# Reading a Nanobody Interface on a Condensation Domain

An arginine projects from a helix of the target, a condensation domain-containing protein from Gammaproteobacteria. The starting nanobody (VHH) meets it with acidic side chains and, curiously, with an arginine of its own. All the structures and binding effects that follow are computed, and none is measured.

Target sequence: LTPVQHAYLTGRMPGQTLGGVGCHLYQEFEGHCLTASQLEQAITTLLQRHPMLHIAFRPDGQQVWLPQPYWNGVTVHDLRHNDAESRQAYLDALRQRLSHRLLRVEIGETFDFQLTLLPDNRHRLHVNIDLLIIDASSFTLFFDELNALLAGESLPAI

Starting nanobody: QVQLVESGGGSAQPGGSLRLSCAVSGSYYRINDMGWFRQAPGKQRELVARIDVASGSKNYADSVKGRFTISRDNGWNTVYLQSNSLKPEDSAVYYCNVEDEDSRAREVYNYWGQGTQVTVSS

Structure prediction before any mutation:
Amino acid sequence: LTPVQHAYLTGRMPGQTLGGVGCHLYQEFEGHCLTASQLEQAITTLLQRHPMLHIAFRPDGQQVWLPQPYWNGVTVHDLRHNDAESRQAYLDALRQRLSHRLLRVEIGETFDFQLTLLPDNRHRLHVNIDLLIIDASSFTLFFDELNALLAGESLPAI
Amino acid sequence: QVQLVESGGGSAQPGGSLRLSCAVSGSYYRINDMGWFRQAPGKQRELVARIDVASGSKNYADSVKGRFTISRDNGWNTVYLQSNSLKPEDSAVYYCNVEDEDSRAREVYNYWGQGTQVTVSS
């Protein structure tokens, strides 16, 4: 797995907040040879390490701990057999849809990972994370841990 | 496999209207998203309109807002694009696109029609 050469931060300030102004980050990464199974295993490890990923946010601003984080796995878009024009059009549309997506933080949906499969074993990873659970400066550290796990490395004990 | 049948393209004069249809048939899991894209000569294919099947939420390109309407027939897995107040800039090949989701595998498959030409005289 390698990060994309020019990953873009395309987040918006959606205005959805519980007790204030909030925003989320949308970012894309490109690479090759990543499978949904590998990604899900790494994310599952990170969920066990980071309690903030277990929190739902009530409309009144209270935080609720969920015994199990709200996460149903990685959504996979298989574009490997689409022609180049179709792939690019769909990826552009998907970026617009996901970058404007409002996460349902009231039920604990504070992050989302989607994986697009492309020809020649390439992929694009689509990440949404709400800033209620992670600030923008911490996002890079979170992704460094993800990359380490995908490279087969162990993370320091917490 | 998903099969898409597009219809309704053709020629129009400026200010005119056309209604595009795309019927979804064949073997599929669950159609979650339906939409229309278009491609003019020498340009990249772009989204025109989409509809989320579950919520009914609709999304339009800025260039067609207020002129085009996407809709879905509840009973027939058919998506329509009612294209009013047509302009020469709307001339393009229009493609139907659908998302077929295997919920158990969390995989989304993307299918495209062969396209239908819309020509608005200048």

Numbering runs sequentially along each chain and follows no antibody scheme. That target arginine is Arg97. Nearby, the binder's framework rests against target helix residues Glu85, Ser86, Ala89 and Ala93, while its CDR3 loop pairs backbone to backbone with a target strand at Val76 and Asp78. Each mutant is compared with the parent sequence, meaning the best design so far.

## The helix face and its edge

Is p.Arg50Thr deleterious to binding of the target?

Prediction: Yes, severely. In the parent sequence, CDR2 residue Arg50 lies against target Arg97 despite their like charges. Threonine removes that repulsion, yet the mutant has no reliable pose. Perhaps the long side chain supplies useful packing while neighbouring acids offset its charge. Arg50 stays.

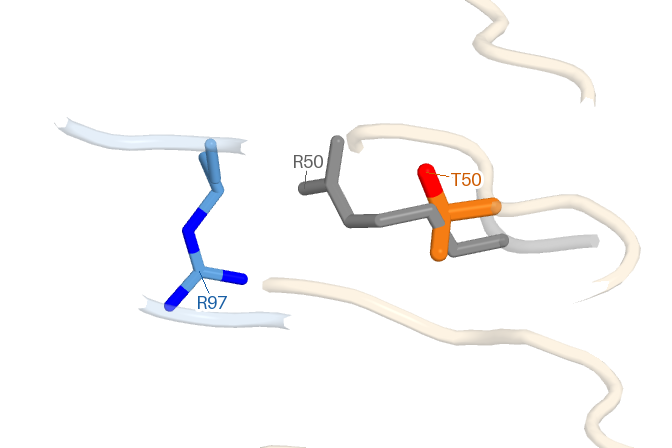
The p.Arg50Thr change beside target Arg97, with the old side chain gray, the new one orange and target residues blue. These views use one predicted model apiece and draw its polar contacts as dashes; the description keeps to bonds found in a majority of the models.

Does the p.Asn110Val mutant hold on to the target more tightly?

Prediction: Seemingly yes. Both side chains at this CDR3 position touch target Leu79 and Tyr90, but nonpolar valine plausibly suits that greasy surface better than an amide does. Binder Trp112 also gains a hydrogen bond to target Asn82. This mutant becomes the parent sequence.

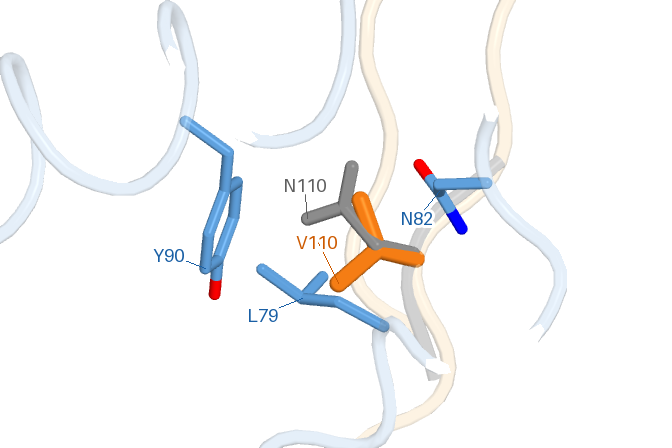
The p.Asn110Val change with target Leu79, Asn82 and Tyr90.

Does p.Val110Met undermine what the parent sequence already does well?

Prediction: Yes, badly. Valine sits against target Leu79 and Tyr90, whereas the methionine mutant cannot be placed with confidence. Methionine is also nonpolar, so its length or flexibility may be the trouble.

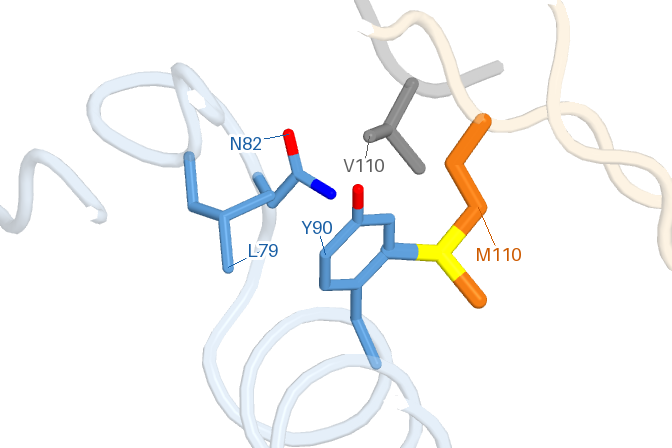
The p.Val110Met change with target Leu79, Asn82 and Tyr90.

True or false: with p.Val110Leu, the binder no longer binds as well as the parent sequence?

Prediction: True, it binds far less well. Valine's fit against target Leu79 and Tyr90 again gives way to an uncertain pose. Leucine is only one carbon larger but branches farther from the backbone, which suggests that this spot needs a compact shape. Val110 stays.

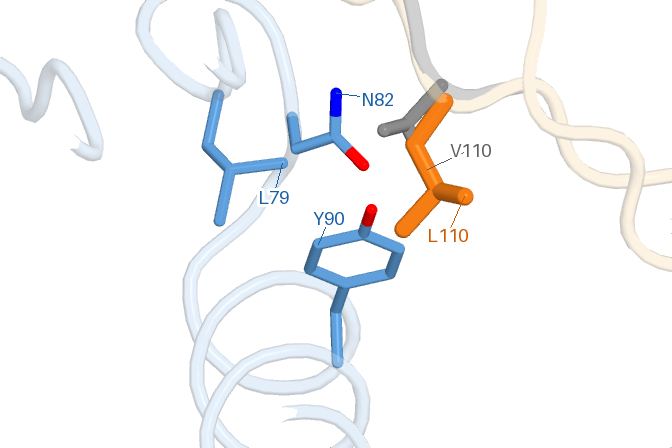
The p.Val110Leu mutant laid onto the parent's pose, with target Leu79, Asn82 and Tyr90.

## The charged patch and the paired strand

Would p.Asp33Glu make the binder better?

Prediction: Probably not; it looks about the same. In CDR1, Asp33 forms a salt bridge with target Arg97. The longer glutamate keeps the bridge and adds packing there, to no evident benefit. Asp33 is retained.

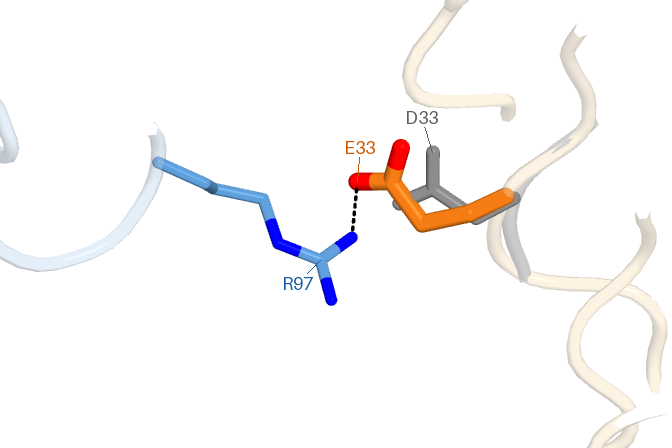
The p.Asp33Glu change beside target Arg97.

Following p.Tyr109Phe, how does the binder compare with the parent sequence?

Prediction: It binds comparably. This CDR3 tyrosine only grazes target Asp78, and phenylalanine settles against it more fully. Neither the closer contact nor the missing hydroxyl seems to matter much, and Tyr109 remains.

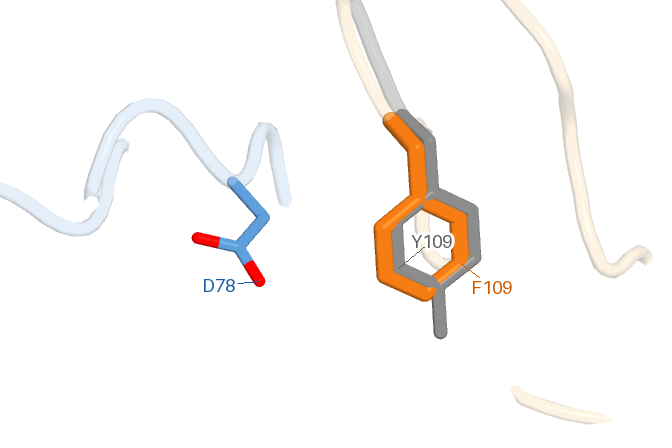
The p.Tyr109Phe change beside target Asp78.

Is p.Arg106Tyr deleterious to binding?

Prediction: Yes, strongly. In this parent's model, CDR3 residue Arg106 forms a salt bridge with target Glu40 and lies along the target loop of Asn72, Gly73 and Val74. Tyrosine keeps the hydrogen bond and packing with Asn72, and the backbone pairing with target Val76, but loses the rest. A rigid, neutral ring probably cannot follow the loop as arginine does. Arg106 stays.

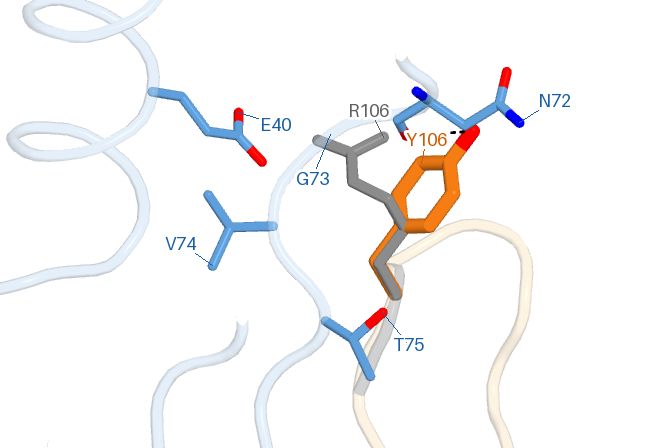
The p.Arg106Tyr change with target Glu40 and Asn72 through Thr75.

Does the p.Val108Gly mutant grip the target more tightly?

Prediction: Seemingly not; its grip loosens greatly. In CDR3, Val108 makes backbone hydrogen bonds with target Val76 and Asp78 and leans on target His77. Glycine could in principle make the same bonds, but no dependable pose emerges. It likely sacrifices both the packing and the stiffness that holds this segment extended, and it is not kept.

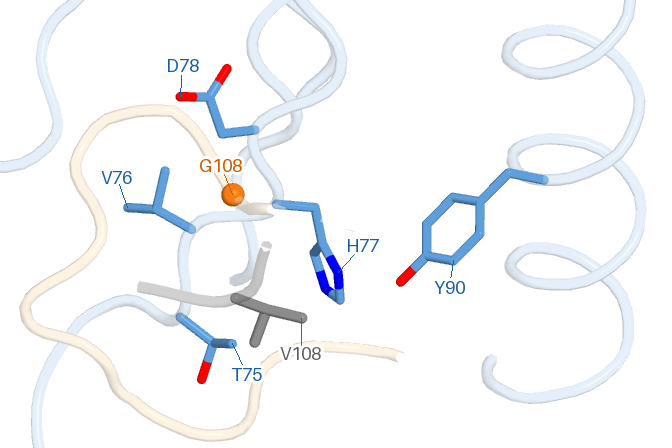
The p.Val108Gly mutant laid onto the parent's pose, with target Thr75 through Asp78 and Tyr90.

Does p.Val108Ile undermine what the parent sequence does well?

Prediction: No, it builds on it. Isoleucine preserves the backbone bonds and the contact with target His77, and also reaches target Thr75. Like valine, it branches at the beta carbon and favors a strand, so it may add surface without disturbing the pairing. The parent sequence now carries p.Val108Ile/p.Asn110Val.

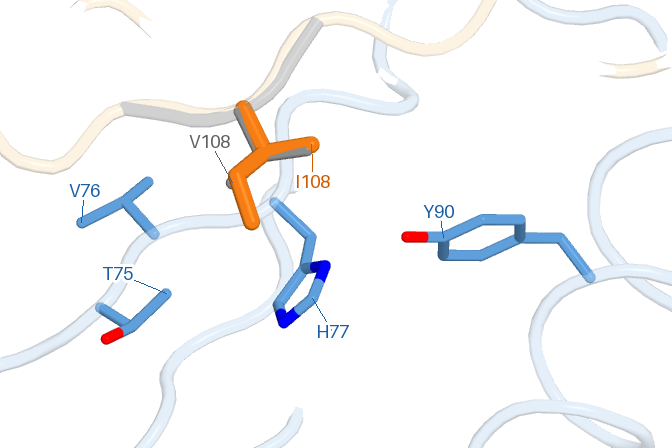
The p.Val108Ile change with target Thr75, Val76, His77 and Tyr90.

True or false: with p.Tyr109Arg, the binder falls short of the parent sequence?

Prediction: False; it binds about as well. In this parent, tyrosine rests on target Asp78. Arginine offers that acid an opposite charge, yet merely brushes it and forms no salt bridge. Binder Gln39 also stops packing against target Glu85. Tyr109 stays.

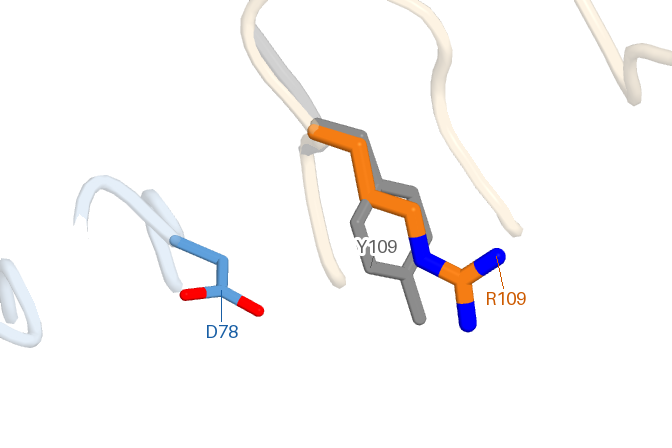
The p.Tyr109Arg change beside target Asp78.

## The loop and helix flanks

Would p.Arg106Trp improve the binder?

Prediction: Probably not; it looks worse. Tryptophan still touches target Asn72 and pairs with the backbone of target Val76, but loses arginine's hydrogen bond to the Asn72 backbone and its contact with Gly73. As with tyrosine, aromatic bulk seems a poor substitute for flexible, charged reach. The change is dropped.

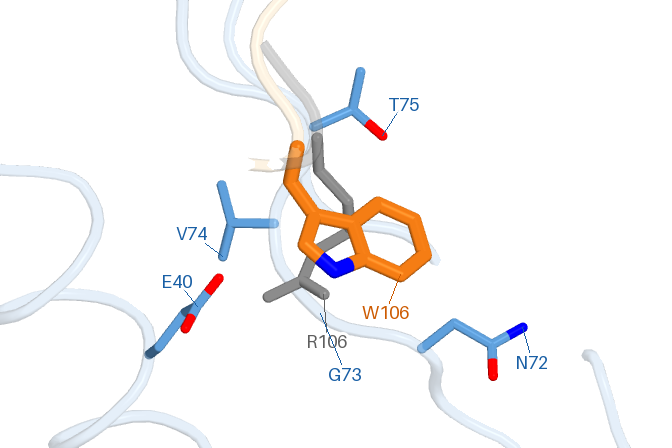
The p.Arg106Trp change with target Glu40 and Asn72 through Thr75.

Following p.Asp33Tyr, how does binding compare with that of the parent sequence?

Prediction: It is comparable. Tyrosine trades the salt bridge with target Arg97 for packing against it, and binder Gln39 loses its packing with target Glu85. Charge at position 33 thus appears dispensable, perhaps because binder Glu99 also pairs with Arg97. The parent sequence keeps Asp33.

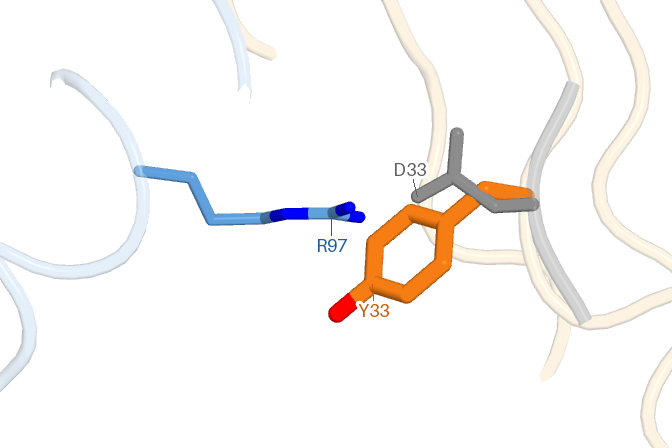
The p.Asp33Tyr change beside target Arg97.

Is p.Arg106Val deleterious to binding of the target?

Prediction: Yes, severely. Arginine engages target Asn72, Gly73 and Val76, whereas valine makes no lasting contact and the binder shifts its pose. Valine is presumably too short to reach the target loop, and even the backbone pairing at this position is lost. Arg106 remains.

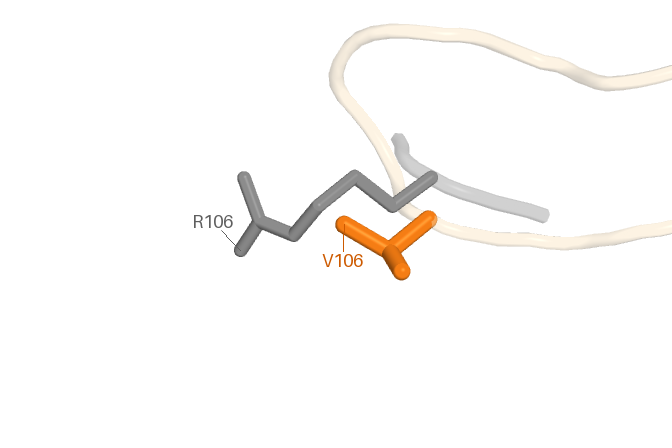
The p.Arg106Val change, with the parent binder laid onto the mutant's pose and no target residue near enough to draw.

## Along the strand

Does the p.Glu107Thr mutant hold the target more tightly?

Prediction: Seemingly yes. Both residues at this CDR3 position lie against target Val76, so the contacts do not explain the gain. Threonine's preference for strands, or the removal of a negative charge, might contribute. The change joins the parent sequence.

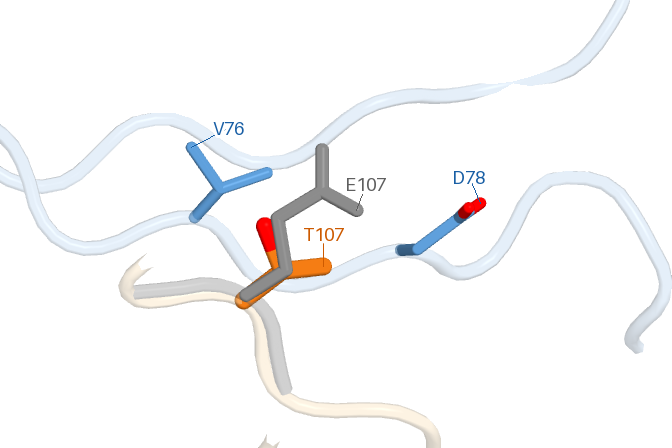
The p.Glu107Thr change with target Val76 and Asp78.

With Thr107 and Ile108 now in the binder, does p.Tyr109Phe undermine the parent sequence?

Prediction: No, it keeps pace. Either ring rests on target Asp78, so the hydroxyl again appears unimportant. Tyr109 is kept.

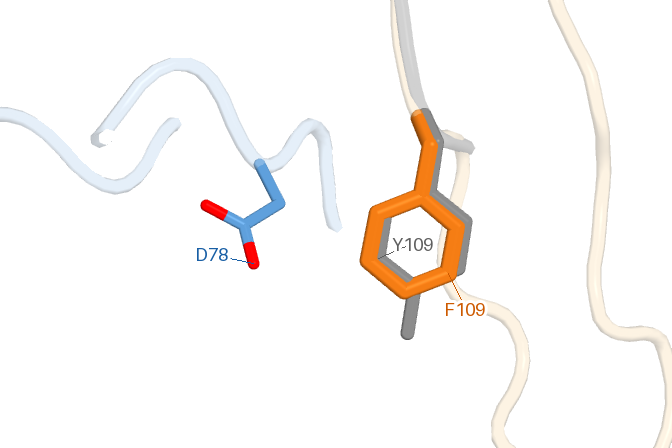
The p.Tyr109Phe change next to target Asp78.

## The whole interface

The best design is p.Glu107Thr/p.Val108Ile/p.Asn110Val. It is predicted to bind far better than the starting nanobody, and its interface is modelled with confidence.

Final sequence: QVQLVESGGGSAQPGGSLRLSCAVSGSYYRINDMGWFRQAPGKQRELVARIDVASGSKNYADSVKGRFTISRDNGWNTVYLQSNSLKPEDSAVYYCNVEDEDSRARTIYVYWGQGTQVTVSS

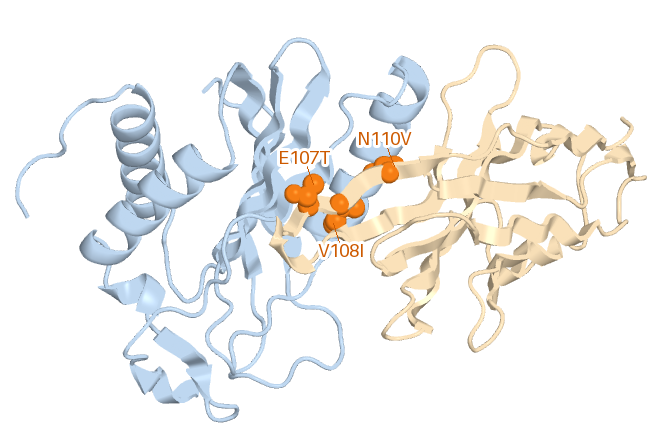
The final complex, with the target pale blue, the binder pale orange and the side chains that differ from the start as orange spheres.

So what does this target want? The predictions favor a CDR3 that pairs with the target strand at Val76 and Asp78 and carries beta-branched side chains: threonine at 107 against target Val76, isoleucine at 108 against target His77, and compact valine at 110 against target Leu79 and Tyr90. They also favor arginine at binder position 106, along the target loop, and at 50, beside target Arg97, although threonine is the only alternative tried there.

Binder positions 33 and 109 tolerate the substitutions tried without gaining from them. Binder Glu99 and the framework contacts with the helix persist in the final model, but their importance is untested. The predictions advise against glycine at 108, leucine or methionine at 110, aromatic or short side chains at 106, and removing Arg50 merely because it sits near a like charge.